Antibody Fv variants against an SCP2 sterol-binding domain-containing protein

The target was an SCP2 sterol-binding domain-containing protein from Chloroflexota.

Target sequence: MPIPDTAKEIIEAMPRAFQPEKAQGLRATYQLELSGEGGGTWVMEIADGRCQVREGRADAPDGTLTMAASDYVALAKGELDVMGAFMSGRIQFQGDLGLAAKLPSLFKR

Starting Fv, with heavy and light chains each numbered sequentially: VH: QVQLVQSGAEVKKPGASVKVSCKAFGYNLTNSLIHWVRQAPGQGLEWVGWIFFFNGSTNYAQKFQGRVTMTRDTSISTAYMELSRLRSDDTAVYYCARFILFRRYFDIWGQGTMVTVSS VL: DIQMTQSPSSVSASVGDRVTIACRASESIYNALNWYQQRPGKAPQLLIYAASRLQSGVPSRFSGSGSGTDFTLTINSLQPEDFATYYCQQLYGSSSTFGGGTKLEIK

This is the structural model for those sequences.
């Protein structure tokens, strides 16, 4: 299954990759802050078994994920060591780390 | 205000196991990694592994694969490290340390637990 | 596991001297390198994180530099309290490793 080469394409595809059965009861707003080439700001809203994304900023996100756009692409392709990235500061998350820990299981590979 | 308090010194015979505890006071460990680091007398620091307190996932240094088990009890904010099939060269002070993801370093260390392995 | 080679293993110096300690990683670790000071009988204490960022409360005579595979801790104008053992640590991958340590002794 080909993974897009840009962060924007990956993020826009996330609603189609969403697994509602893994998100029972989850209601969360994630702010995505991606730096560098191909970066930008996106909001991902998960509620009622649905996942929606938009460009922009949320007023009060439950968690904010900050990283380079190139690292986000690597993450989506399974090429990023996630815990190593957290320990080295390549991934930063503000909010409940449980929300960050749930993200990988919510989406098809 | 935040402290990691470890269990007391242990003397063990070769072949036995030891389980060291690390209890947090003044802090909820749920979103923390607890790392274990040992130091043999007169020697350097050696990383043993970590446990993610939220879900119990672990990662161990290759040297300790198959002999170390890290666990936690969320109800009492306590992490554990168990080392089995002890050898005399496992004699060391064993430290636990809290990892701050946003700060990228160990900010709080336990006082250390001396484990002595002798026949 | 990423190997960390620390040199020298010991150095003898006088108060007022400048000392440089090196660490080399077996593969690129970006800037995921910390420096610790340890006095006998005590747990290590952080000096520098992210290769070059000074921890709050650490004297400015300490500095760190480097990225990728080669890193340096520099102590300018040694003070009596600086005679201790120093360790580098990588935190790039999901595992961590320490350098072998450098014992700084008074001459």
């Amino acid at each position: 299954m080909p993974i897009p080469d840009t962060a924007k394409e990956i993020i826009e595809a996330m609603p189609r990759a969403f697994q509602p059965e893994k998100a029972q009861g989850l209601r969360a707003t994630y702010q995505l802050e991606l730096s560098g080439e191909g970066g930008g700001t996106w909001v991902m809203e998960i509620a009622d078994g649905r996942c929606q994304v938009r460009e922009g900023r949320a007023d009060a996100p439950d968690g904010t994920l900050t990283m380079a756009a190139s690292d986000y692409v690597a993450l989506a392709k399974g090429e990023l060591d996630v815990m190593g990235a957290f320990m080295s500061g390549r991934i930063q998350f503000q909010g409940d780390l449980g929300l960050a820990a749930k993200l990988p299981s919510l989406f098809k590979r | 205000q935040v402290q990691l308090v470890q269990s007391g010194a242990e003397v063990k015979k070769p072949g036995a196991s030891v389980k060291v505890s690390c209890k947090a006071f003044g802090y909820n460990l749920t979103n923390s990694l607890i790392h274990w680091v040992r130091q043999a007398p007169g020697q350097g620091l050696e990383w043993v592994g970590w446990i993610f307190f939220f879900n119990g996932s672990t990662n161990y240094a290759q040297k300790f694969q198959g002999r170390v088990t890290m666990t936690r009890d969320t109800s009492i904010s306590t992490a554990y490290m168990e080392l089995s099939r002890l050898r005399s060269d496992d004699t060391a002070v064993y430290y636990c340390a809290r990892f701050i993801l946003f700060r990228r370093y160990f900010d709080i260390w336990g006082q250390g637990t001396m484990v002595t392995v002798s026949s | 596991d990423i190997q960390m080679t620390q040199s020298p293993s010991s150095v003898s110096a006088s108060v007022g001297d400048r000392v440089t300690i090196a660490c080399r990683a077996s593969e690129s670790i970006y800037n995921a390198l910390n420096w610790y000071q340890q006095r006998p009988g005590k747990a290590p204490q952080l000096l520098i994180y992210a290769a070059s960022r000074l921890q709050s409360g650490v004297p400015s005579r300490f500095s760190g530099s480097g990225s990728g595979t080669d890193f340096t801790l520099t102590i300018n104008s040694l003070q009596p309290e600086d005679f201790a053992t120093y360790y580098c640590q990588q935190l790039y991958g999901s595992s961590s490793t320490f350098g072998g340590g450098t014992k700084l002794e008074i001459k």

All structures and all effects on binding were computed, and none was measured.

Round 1 tested heavy L101W in CDR-H3. With this mutation in place, the target was predicted to be engaged less well than by the starting design. The leucine had rested against target F86 and L97, whereas the tryptophan variant could not be placed reliably. The large indole may have been too bulky for this hydrophobic patch. The starting Fv remained the working design.

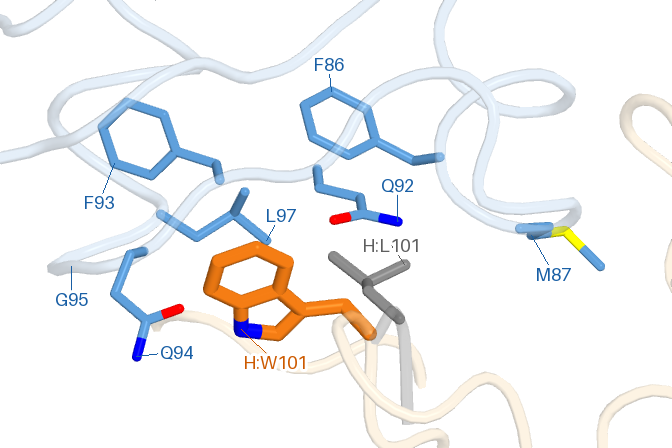
Heavy L101W is shown near target F86, F93 and L97, with the old side chain gray, the new one orange and target residues blue. In every panel, a dashed line is a polar contact in that particular model; the discussion ignores those that don't recur across predictions.

Round 2 tested light L91R in CDR-L3. Here the mutation sharply lowered predicted binding, and it was dropped. The leucine had packed against target M87 and formed a backbone-to-backbone hydrogen bond with target S88. No dependable pose emerged with arginine, plausibly because a charged group is costly to bury beside a methionine.

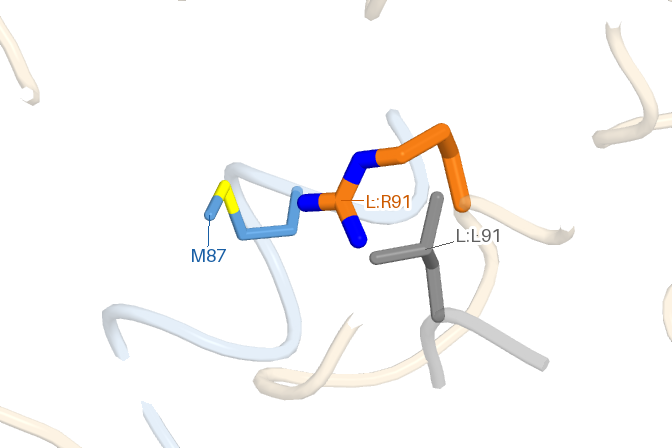
Light L91R is shown beside target M87.

Round 3 introduced heavy L33K in CDR-H1. Carrying it, the binder was expected to attach much less firmly, so leucine was retained. That leucine had contacted the helical target residues M83 and M87. The lysine variant's position on the target was uncertain, but a charged amine would probably be a poor partner for these nonpolar side chains.

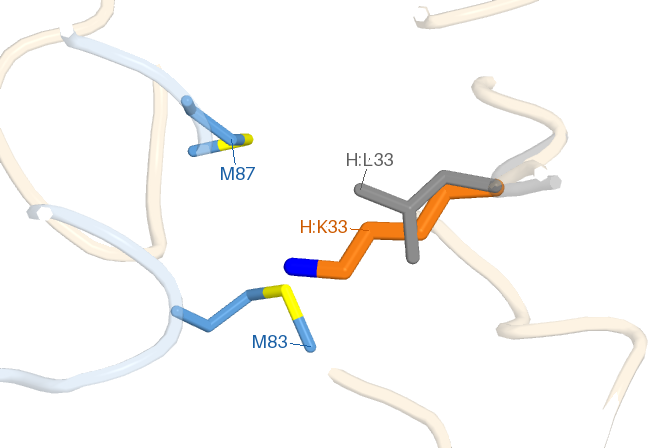
Heavy L33K is shown with target M83 and M87, the variant laid onto the earlier design's pose.

Round 4 examined heavy H35F, also in CDR-H1. Per the model, binding moved upward relative to the working design. Both histidine and phenylalanine lay against target M87, so the gain may reflect a better match between methionine and a wholly nonpolar ring. New contacts elsewhere may also have helped: heavy F52 and F54 reached target L97, and heavy L101 reached target M83. The mutation was carried forward.

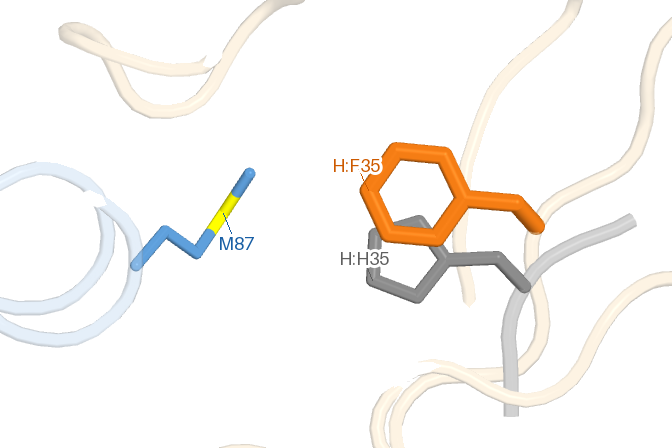
Heavy H35F is shown beside target M87.

Round 5 tested light G93T in CDR-L3. The computed verdict was improved binding, and the mutation joined the working design. Threonine, like glycine, only grazed target D81, G84 and M87. Meanwhile light S94 gained contact with target M83, and heavy F52 lost its contact with target L97. These changes did not clearly explain the gain, although replacing a flexible glycine may have steadied the loop.

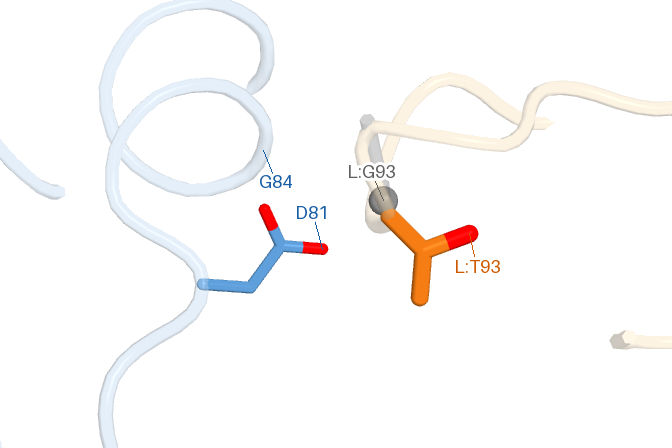
Light G93T is shown near target D81 and G84.

Round 6 returned to CDR-H1 with heavy L33Y. With tyrosine in place, modelled engagement of the target was far worse than for the working design. The new residue kept leucine's contact with target M83 and hydrogen-bonded to the backbone of target A101, but no longer met target M87. The pose also shifted. Heavy N31 gained packing with target G98 and a hydrogen bond to target K102, and heavy F52 exchanged target M83 for K102. Heavy F35 lost target M87, and heavy R104 lost target G89. The larger side chain probably displaced the binder from its seat around M87, at a cost the new contacts did not repay. Leucine was kept.

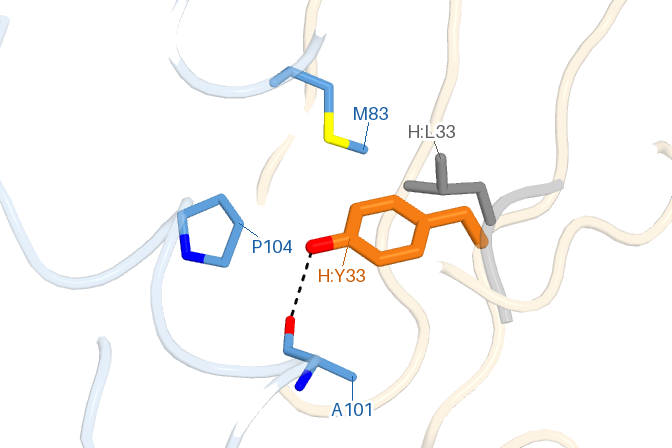
Heavy L33Y is shown with target M83, A101 and P104, the old binder laid onto the new pose.

Round 7 tested heavy F99G in CDR-H3. Here the mutation lowered predicted binding and was set aside. Phenylalanine had pressed against target M87, while glycine made no consistent contact with the target. Removing the ring presumably left a gap in the hydrophobic surface around that methionine.

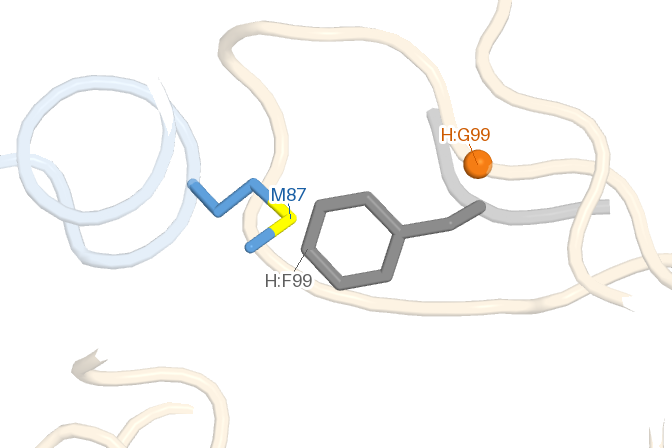
Heavy F99G is shown beside target M87.

Round 8 introduced light L91F in CDR-L3. Carrying it, the binder was predicted to attach about as firmly as before. Phenylalanine preserved leucine's packing with target M87 and added target S88. Heavy F52 regained target L97, but heavy L101 lost target F86 and heavy F102 lost target L97. Together with the arginine result, this suggested that nonpolar character mattered more here than exact shape. The working design kept leucine.

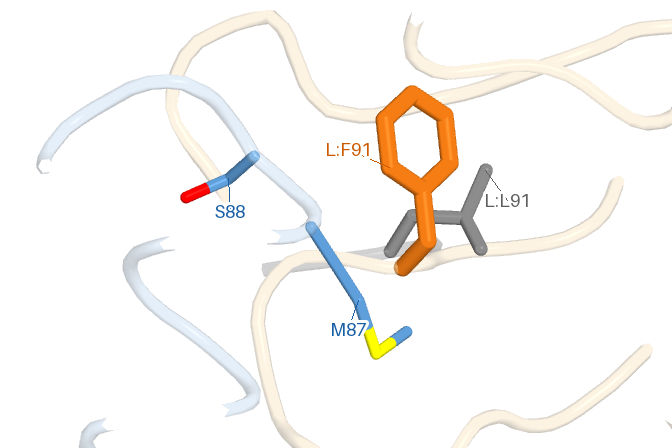
Light L91F is shown with target M87 and S88.

Round 9 examined heavy F52L in CDR-H2. Per the model, binding moved neither up nor down to any clear degree. Phenylalanine had packed against target M83, whereas leucine merely brushed target M83 and L97, and heavy L101 lost contact with target F86. The ring's packing therefore appeared to contribute little. With no advantage evident, the mutation was not adopted.

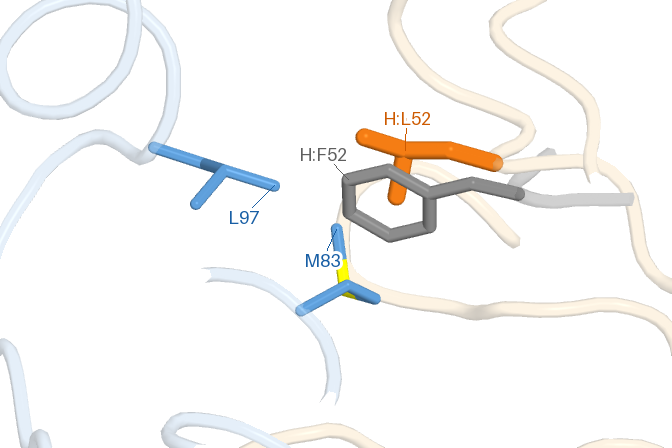
Heavy F52L is shown with target M83 and L97.

Round 10 tested light Y30D in CDR-L1. The verdict was improved predicted binding, and the mutation entered the working design. Tyrosine had made no lasting target contact, while aspartate came into marginal contact with target R90. No salt bridge was seen, but a negative charge near the arginine may have supplied a longer-range attraction.

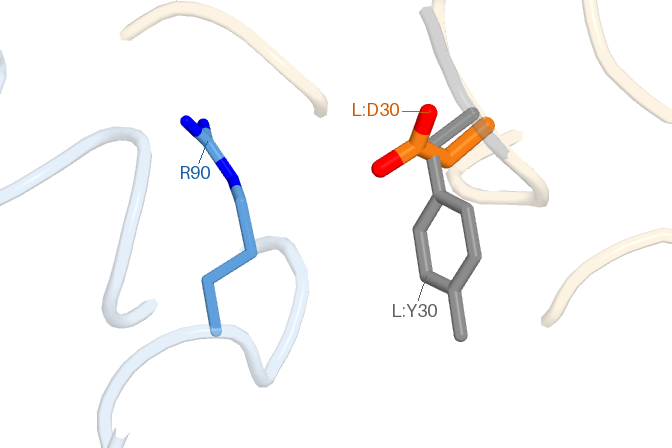
Light Y30D is shown near target R90.

Round 11 introduced light S94F in CDR-L3. With this mutation in place, the target was predicted to be engaged far less well. In the working design, the serine hydrogen-bonded to target D81 through both backbone and side chain, and also lay against target M83. The phenylalanine variant gave no trustworthy pose. Its ring could not replace the hydroxyl's hydrogen bond and was probably too large for the site.

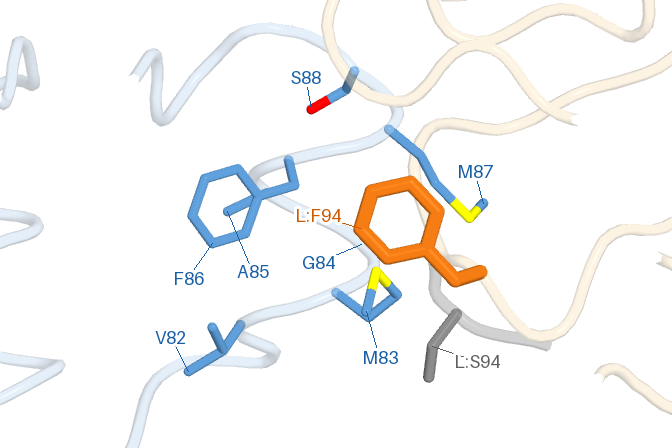
Light S94F is shown with target residues V82 to S88, the variant laid onto the earlier design's pose.

Round 12 tested light Y92S in the same loop. Here the mutation lowered computed binding, so tyrosine stayed. Tyrosine had held target R90 through a backbone hydrogen bond, a side-chain hydrogen bond and packing. Serine retained only the backbone bond, apparently being too short to reproduce the rest.

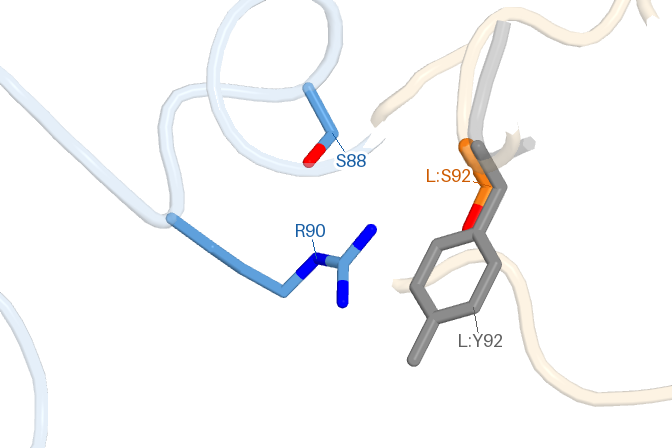
Light Y92S is shown with target S88 and R90.

Round 13 examined light S94I. Carrying it, the binder was expected to attach far less firmly, and the mutation was discarded. Isoleucine kept the backbone hydrogen bond to target D81 and packed against target D81 and M83, but serine's side-chain hydrogen bond was gone. A branched hydrocarbon beside the carboxylate likely shielded it from water without offering a polar partner.

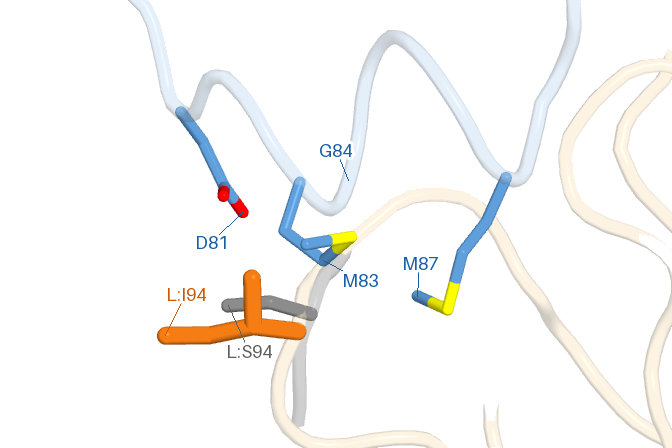
Light S94I is shown with target D81, M83, G84 and M87.

Round 14 tested light S94N. Per the model, binding moved downward relative to the working design. Asparagine preserved the backbone and side-chain hydrogen bonds to target D81, but it packed against that residue instead of target M83, and light Y92 lost a hydrogen bond to target R90. Polarity seemed to soften the penalty seen with phenylalanine and isoleucine, though the added size may still have disturbed the loop. Serine was retained.

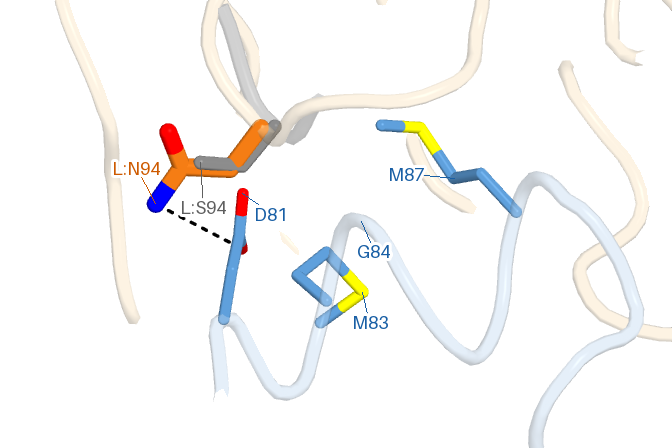
Light S94N is shown with target D81, M83, G84 and M87.

Round 15 introduced light A32N in CDR-L1. The modelled verdict was reduced binding, and alanine was kept. Both residues sat against target S88, so the contacts did not explain the loss. One possibility is that the space suited a methyl group better than a larger, polar amide.

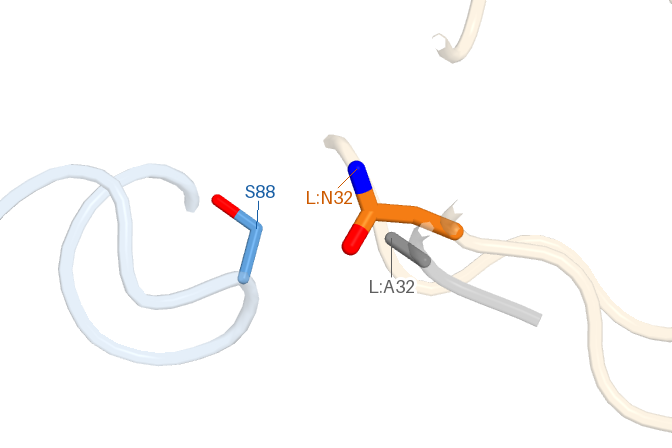
Light A32N is shown beside target S88.

Round 16 revisited CDR-H3 with heavy F99Q. With glutamine in place, predicted engagement was far worse than for the working design, which stayed unchanged. Phenylalanine had contacted target M87, but the variant could not be positioned with confidence. As with glycine, loss of the nonpolar ring was the likely cause, perhaps compounded by placing an amide in hydrophobic surroundings.

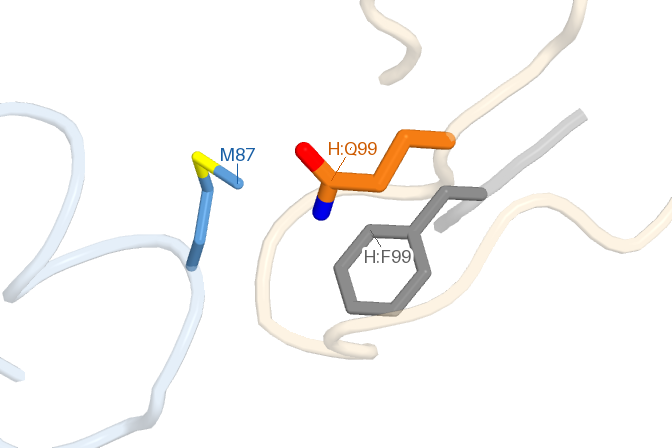
Heavy F99Q is shown beside target M87.

Round 17 tested light Y92D in CDR-L3. Here the mutation greatly lowered predicted binding and was not kept. Aspartate maintained the backbone hydrogen bond to target R90 and formed a salt bridge with it, replacing tyrosine's packing and side-chain hydrogen bond. Alongside the serine result, this implied that the tyrosine side chain offered more than a short polar or charged one. Repulsion from light D30, near the same arginine, may have added to the cost.

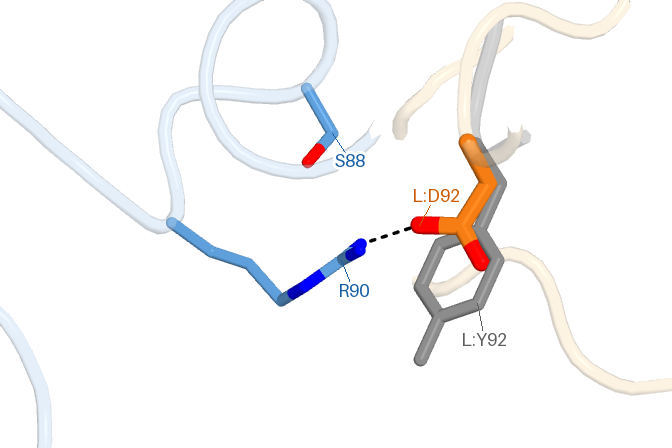
Light Y92D is shown with target S88 and R90.

The best design overall combined heavy H35F, light G93T and light Y30D. It ranked far above the start in predicted binding, and its interface was modelled with moderate confidence.

Final Fv: VH: QVQLVQSGAEVKKPGASVKVSCKAFGYNLTNSLIFWVRQAPGQGLEWVGWIFFFNGSTNYAQKFQGRVTMTRDTSISTAYMELSRLRSDDTAVYYCARFILFRRYFDIWGQGTMVTVSS VL: DIQMTQSPSSVSASVGDRVTIACRASESIDNALNWYQQRPGKAPQLLIYAASRLQSGVPSRFSGSGSGTDFTLTINSLQPEDFATYYCQQLYTSSSTFGGGTKLEIK

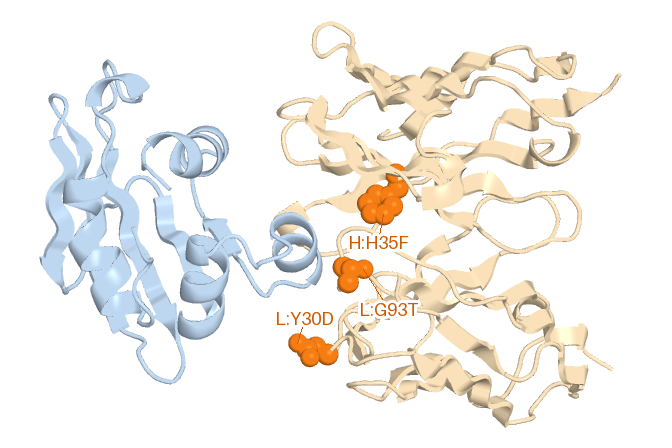
The whole final complex is shown with the target pale blue, the binder pale orange and the side chains that differ from the start as orange spheres.

The predictions favored a binder that surrounds target M83 and M87 with nonpolar side chains. Heavy L33 met both methionines, heavy F35, heavy F99 and light L91 gathered around M87, and heavy W50, F52 and L101 covered M83. Leucine was preferred at heavy 33 and 101 and phenylalanine at heavy 35 and 99, while either served at light 91 and heavy 52. Heavy F54 and F102 extended the hydrophobic surface to target L97, and heavy R104 hydrogen-bonded to the backbone of target S88, although these positions and heavy W50 were not varied.

At the polar part of the site, the predictions favored a small hydrogen-bonding serine at light 94 for target D81, tyrosine at light 92 for target R90, and a compact alanine at light 32 against target S88. Threonine at light 93 and aspartate at light 30 were preferred despite little direct contact. The changes to avoid were charged or polar groups beside the methionines, loss of the ring at heavy 99 or light 92, even in exchange for a salt bridge at the latter, and added bulk at heavy 33, heavy 101, light 32 or light 94.